The target was the 8-oxo-dGTP pyrophosphatase MutT, a NUDIX family enzyme from Rhodobacterales: MSLIKMKHPAFRLEGSRKRDVRTQFGALCFRVNEGRTQVLLITSRTSKRWIIPKGWPMARMTPAEAAATEAFEEGGVEGKTYNICLGLYSYTKLMGAREEDLPCAVSVFPVKVQKVHKDWPEAKERKRRWFTIKKAASLVREPELRKIIKNFDASLLKG

The starting binder was this nanobody: QVQLVESGGGLVQPGGSLRLSCAASGFIGNGYRRYAMGWFRQAPGQGLEAVAAISGSGSDTYYADSVKGRFTISRDNSKNTLYLQMNSLRAEDTAVYYCAAGRSDELSGSEFYDYWGQGTLVTVSS

Modelled complex:
Amino acid sequence: MSLIKMKHPAFRLEGSRKRDVRTQFGALCFRVNEGRTQVLLITSRTSKRWIIPKGWPMARMTPAEAAATEAFEEGGVEGKTYNICLGLYSYTKLMGAREEDLPCAVSVFPVKVQKVHKDWPEAKERKRRWFTIKKAASLVREPELRKIIKNFDASLLKG
Amino acid sequence: QVQLVESGGGLVQPGGSLRLSCAASGFIGNGYRRYAMGWFRQAPGQGLEAVAAISGSGSDTYYADSVKGRFTISRDNSKNTLYLQMNSLRAEDTAVYYCAAGRSDELSGSEFYDYWGQGTLVTVSS
């Protein structure tokens, strides 16, 4: 069977109109060690930039549950989910040659990590690392996400 | 890491049938069943078209109007495999067919699929 992908023209979208913004849900995964809050960042698959776990809405899940699912799938962590939106940030999802890049808005939910898995679905595609609040904020690129991380106060969450 | 590999493409006469398969690997445990799976195609000089898609459980399906009644999508979650049975093939079905996987309840939008195969060519020609 022959792959002729390189012989097909690049994806062409009608005109140059801006694509509609799509919604995703993200998890601010945190832990508290000796009074210090740390958050988990993972690398993106393509550009290897530090981001939080995030993904699409899922039927039969709340936004917080969808975010927690991505925390496990992408970051290998599980814990207590909070149905509290910490804020929104935007980014542009790169679609490659198939389609125009896609603007996304991400609603962020806290996840208090209780278990860190050594092996997880995307372990071979992503790095993960714990950072202090200040360091994590300096590493992410989206200005709104930077604010969400800087302003995060785990002591305001019950449980 | 997740990989998708299509097979079953080839040359077929109009009115004929083909069955495409997509072997998925790299899912931990029963993770494959948490992904919606789809078939997309791209004909020469055309954009990407959603052909058929199926939810993780298999309970919901999508078919493009151009293929309804002729194509059947199915999946085998015990084998991590996706299928497309293509009957009554027409010249306009000629395209590269791609297998895709995503965690979303939106079956037909290509933006909801994170993993893509390399594609398999289907040529329908008299």

The site on MutT combined an acidic cluster (E70, E73, E74, E122), basic residues such as R22 and R45, and hydrophobic loop surfaces around W56, M58 and W120. The nanobody met it mainly through CDR3, with some contact from CDR1. Residues are numbered sequentially along each chain, without an antibody numbering scheme.

All structures and effects described here were computed by a structure prediction model, so real binding may differ. Each variant carried mutations in the nanobody and was made from, and compared with, the best design so far: the incumbent.

I28P, in CDR1, was predicted to bind much more weakly than the starting design. The isoleucine had rested against the target's W120 and P121, and with proline the nanobody could not be placed reliably. Proline has less reach and restricts the backbone, either of which may have spoiled the fit.

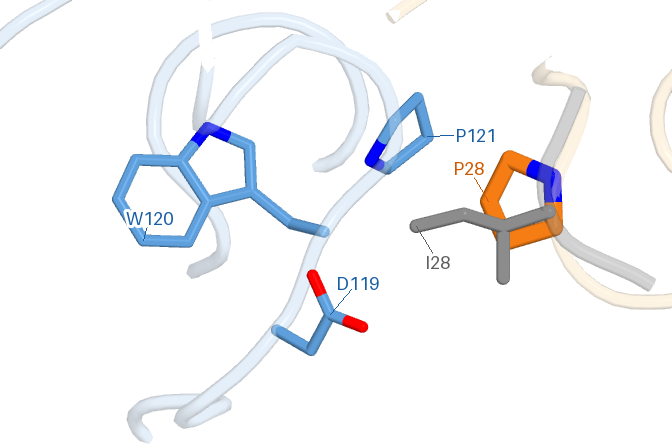
I28P, with the old side chain in gray, the new one in orange and target residues D119, W120 and P121 in blue. Each close-up shows one of several predicted models, with close polar atoms joined by dashes; the text follows the consensus of the predictions, so the two can differ.

The CDR3 pair R103K+S110W was expected to be a far weaker binder. R103 had lain against the target's M58 and formed salt bridges with its E70, E73 and E122, while S110 hydrogen-bonded to target E99. No dependable complex emerged. Lysine keeps the charge but lacks arginine's broad guanidinium group, and tryptophan is far bulkier than serine, so either could be responsible.

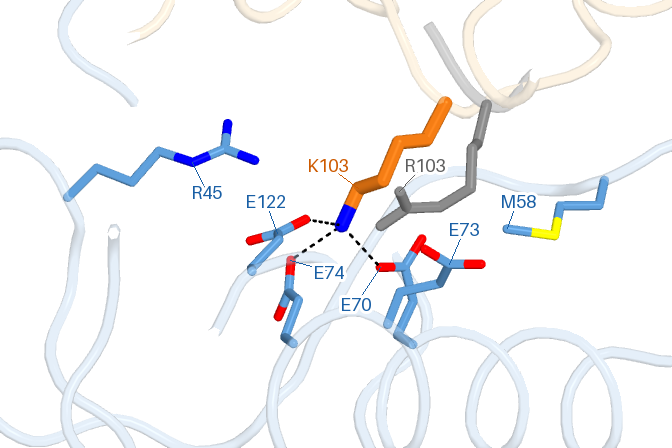
R103K among target residues M58, E70, E73, E74 and E122.

With Y35E+D114F, predicted binding was much weaker and the binding mode uncertain. In CDR1, Y35 had only grazed the target's E73 and E122, but glutamate would bring a like charge toward them. In CDR3, phenylalanine could not replace the salt bridges from D114 to target R45 and K93.

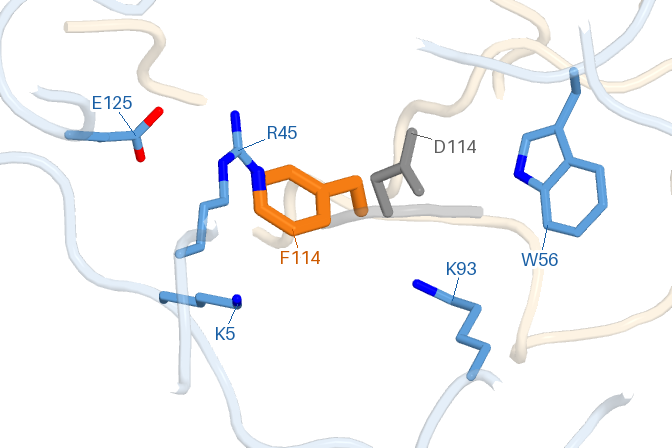
D114F with target residues R45, W56 and K93.

R34Y gave a variant expected to bind far more weakly, with no clear position on MutT. This CDR1 arginine had made only glancing contact with target E73, too little to explain the result. Its positive charge may have mattered near so acidic a surface.

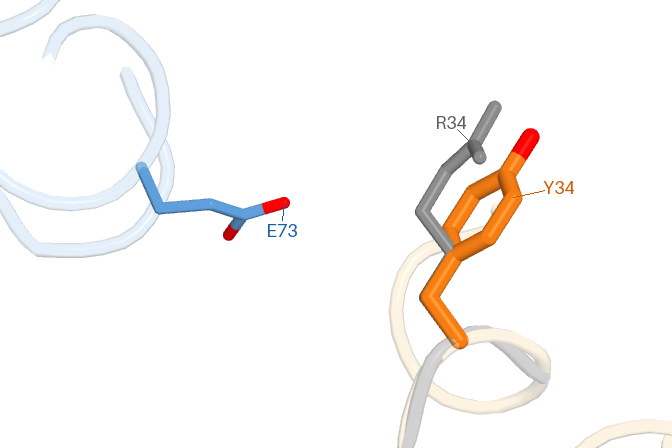
R34Y, laid onto the incumbent's pose, beside target E73.

R103N was predicted to weaken binding greatly, and its complex was unresolved. Short, neutral asparagine cannot reproduce the arginine's salt bridges to the target's glutamates. Since nothing else changed, this was direct evidence that the predicted interface depended on position 103.

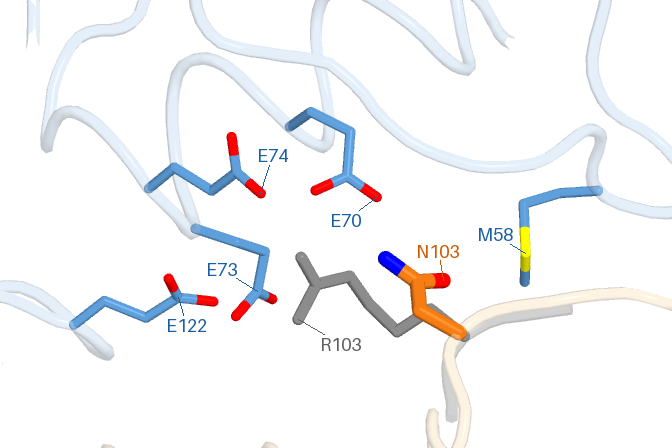
R103N, overlaid on the incumbent's pose, with target M58, E70, E73 and E122.

Combining R103K+F112L produced a much weaker predicted binder that lacked a trustworthy pose. Besides altering the residue facing the acidic cluster, it removed the CDR3 aromatic ring that had leaned on target W56. Leucine is hydrophobic but offers no flat face to a tryptophan, although its share of the loss could not be separated.

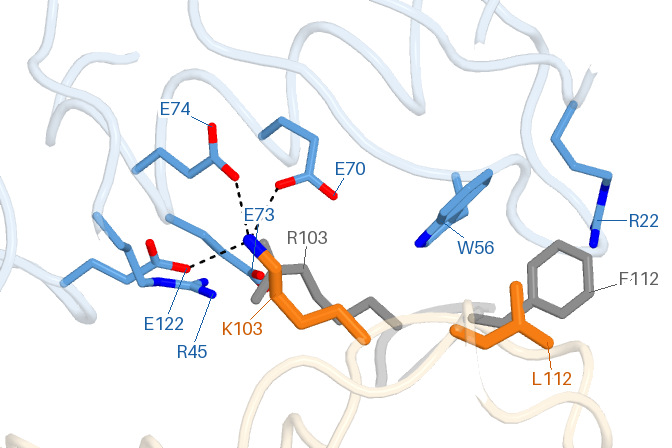
R103K+F112L with target residues W56, E70, E73 and E122.

I28T+R34T, both in CDR1, was expected to bind much more weakly. One threonine put a smaller, more polar group where isoleucine had met the target's W120 and P121, and the other removed the positive charge near its E73. Both were plausible costs, but the modelled complex was too uncertain to interpret.

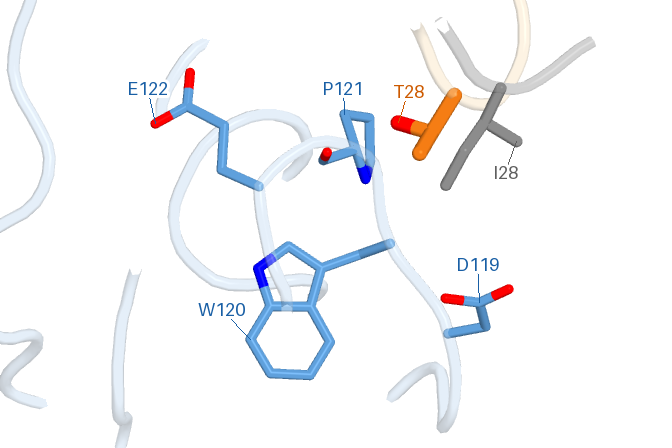
I28T, laid onto the incumbent's pose, near target D119, W120 and P121.

For S104R+D105S, the prediction was far weaker binding, without a settled arrangement. In CDR3, S104 had sat against target W56, while D105 touched target M58 and A59 and hydrogen-bonded to the latter's backbone. Arginine may have been too large for the serine's space, though the neighboring mutation could also have contributed.

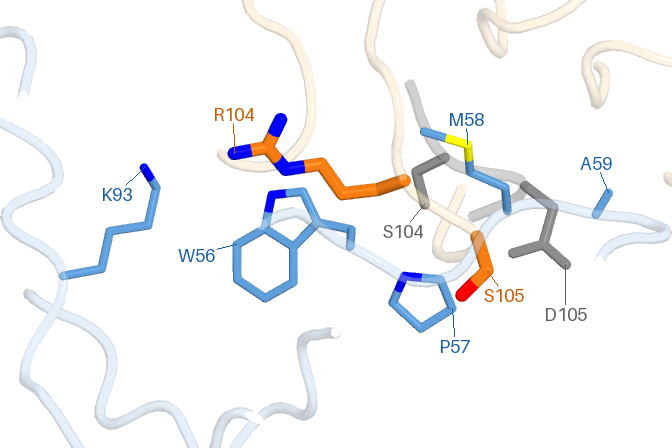
S104R+D105S alongside target W56, P57, M58 and A59.

R103N+D105E was expected to be a much weaker binder and could not be docked with confidence. R103N had already caused a large loss alone. Lengthening the acidic side chain beside the target's M58 and A59 did not rescue it.

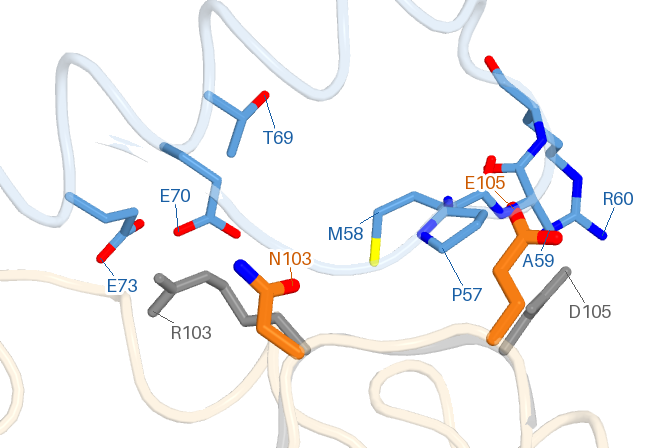
R103N+D105E, superimposed on the incumbent's pose, with target M58, A59, E70 and E73.

D105A was predicted to bind much more tightly and became the incumbent. Alanine kept the contact with target M58 and A59, gave up the hydrogen bond to A59, and gained a backbone-to-backbone hydrogen bond with target P57. A small, uncharged side chain probably let CDR3 settle against this largely nonpolar loop without the cost of stripping water from a carboxylate. The pose also shifted, and in the new incumbent the nanobody's R34 formed a salt bridge with target E73.

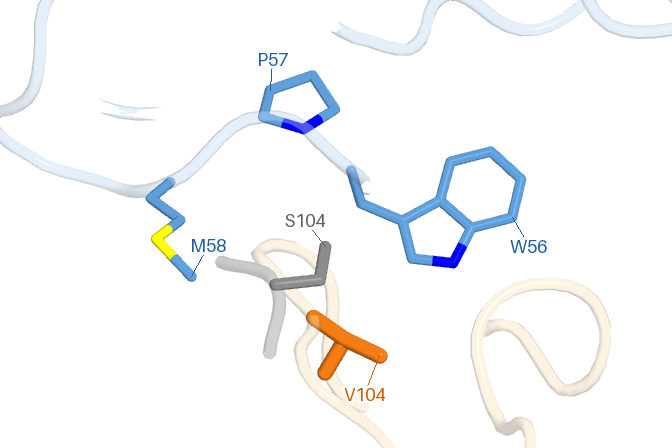
S104V with target residues W56, P57 and M58.



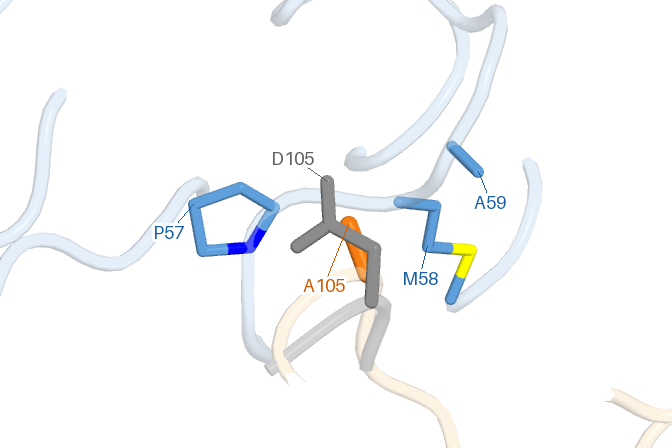
D105A beside target P57, M58 and A59.

Added to D105A, E111Q was predicted to bind more weakly. The CDR3 glutamate had formed a salt bridge with target R22 and touched target L102. Glutamine kept the L102 contact and gained both contact with target M95 and a backbone hydrogen bond to target W56, but it lost the salt bridge. The charge pair was apparently worth more than its replacements.

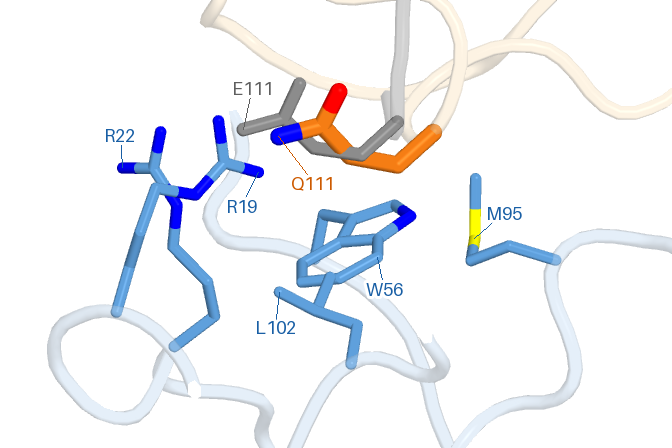
E111Q with target residues R22, W56, M95 and L102.

R34E+Y115T made for a far weaker expected binder, with no reliable placement. Reversing the charge at position 34 would turn attraction to target E73 into repulsion. In CDR3, Y115 had lain against the target's R45 and E125 and hydrogen-bonded to both, a reach that threonine probably could not match.

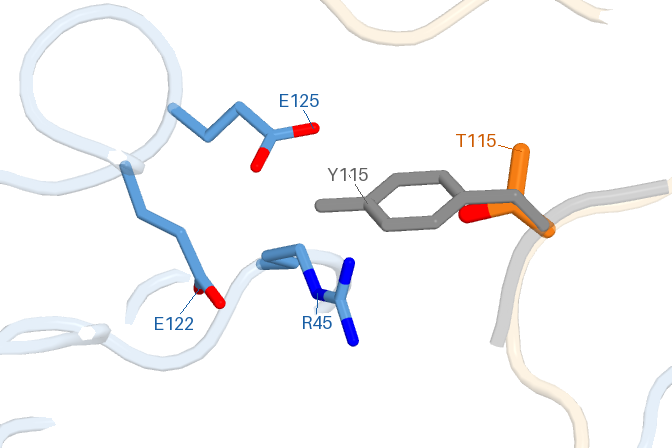
Y115T, laid onto the incumbent's pose, with target R45, E122 and E125.

I28L+S59G was expected to be a stronger binder, and both mutations joined D105A in the incumbent. Leucine kept the contacts with target W120 and P121 and extended to target D119. Position 59, in CDR2, had no consistent contact with MutT as either serine or glycine. Leucine's different branching may have suited the loop better, but neither mutation was tried alone, and glycine could have helped indirectly.

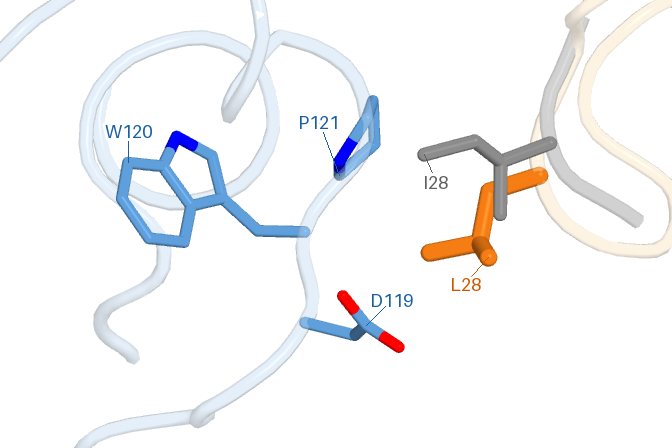
I28L against target D119, W120 and P121.

Against this incumbent, R103K+S110Y was predicted to bind much more weakly, and its pose was in doubt. By now the salt bridges of R103 included target E74 as well as E70, E73 and E122, a network that lysine's single amino group would struggle to span. Tyrosine may also have disrupted the hydrogen bond from position 110 to target E99.

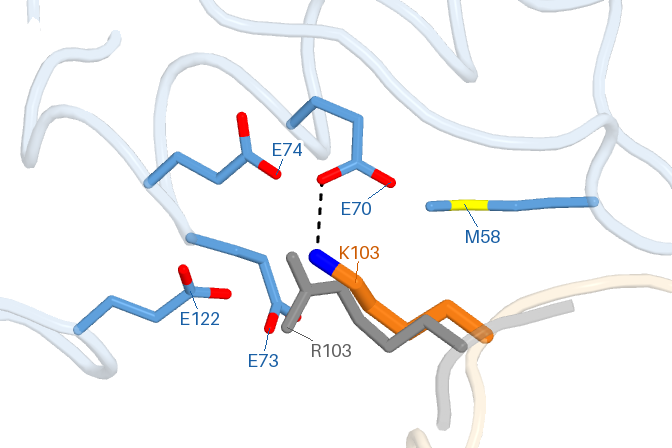
R103K with target M58, E70, E73, E74 and E122.

R34E+R103L came out as a far weaker predicted binder, with no credible complex. Both arginines had paired with the target's acidic cluster. Leucine might still have suited target M58, but the glutamates would have lost their positive partners and gained a negative neighbor.

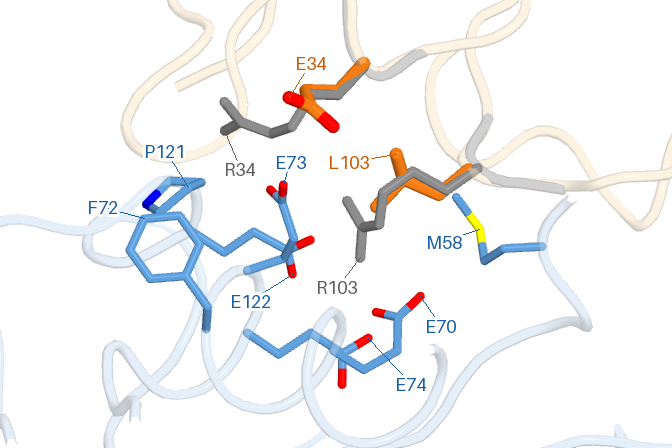
R34E+R103L, overlaid on the incumbent's pose, with target M58, E70, E73, E74 and E122.

With R103K+D114W, binding was expected to be much weaker, and the orientation was unclear. Alongside the change at the acidic cluster, a large neutral ring replaced the aspartate that had formed a salt bridge with target R45. Either mutation could account for the loss.

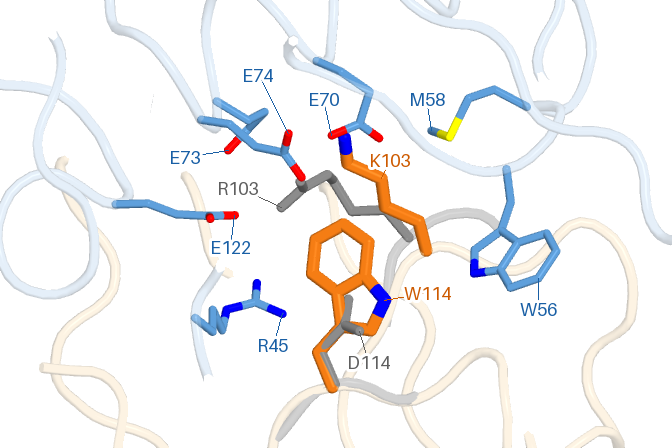
R103K+D114W with target R45, W56, E70, E73 and E122.

A105F was predicted to bind far more weakly. Phenylalanine retained the backbone hydrogen bond to target P57 and the contacts with target M58 and A59, and it also pressed against P57. These contacts did not explain the loss, though the bulky ring may have strained a close fit.

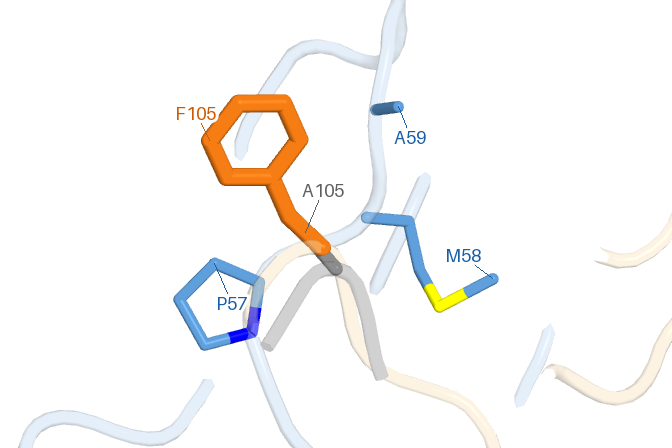
A105F beside target P57, M58 and A59.

The best design overall was I28L+S59G+D105A, predicted to bind much more tightly than the start, with moderate confidence in its modelled interface: QVQLVESGGGLVQPGGSLRLSCAASGFLGNGYRRYAMGWFRQAPGQGLEAVAAISGSGGDTYYADSVKGRFTISRDNSKNTLYLQMNSLRAEDTAVYYCAAGRSAELSGSEFYDYWGQGTLVTVSS

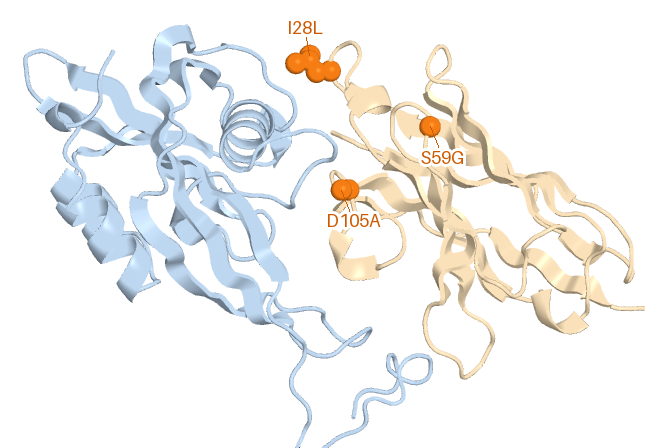
The final complex, with MutT in pale blue, the nanobody in pale orange and the side chains that differ from the start as orange spheres.

For this target, the predictions favored arginines at nanobody positions 103 and 34, facing the acidic cluster. Replacing either alone was costly, and every variant with lysine at 103 fared poorly, though each carried a second mutation. The target's R22 was better served by glutamate than glutamine at binder position 111. The best design also kept D114 and Y115 against target R45, S104 and F112 against target W56, and S110 beside target E99, although those binder positions were only changed in pairs.

On the hydrophobic loops, the predictions favored an aliphatic side chain such as leucine at binder position 28 and a small, neutral alanine at 105. They argued against proline at 28, an acidic or bulky residue at 105, and mutations that removed or reversed the charges complementing the target.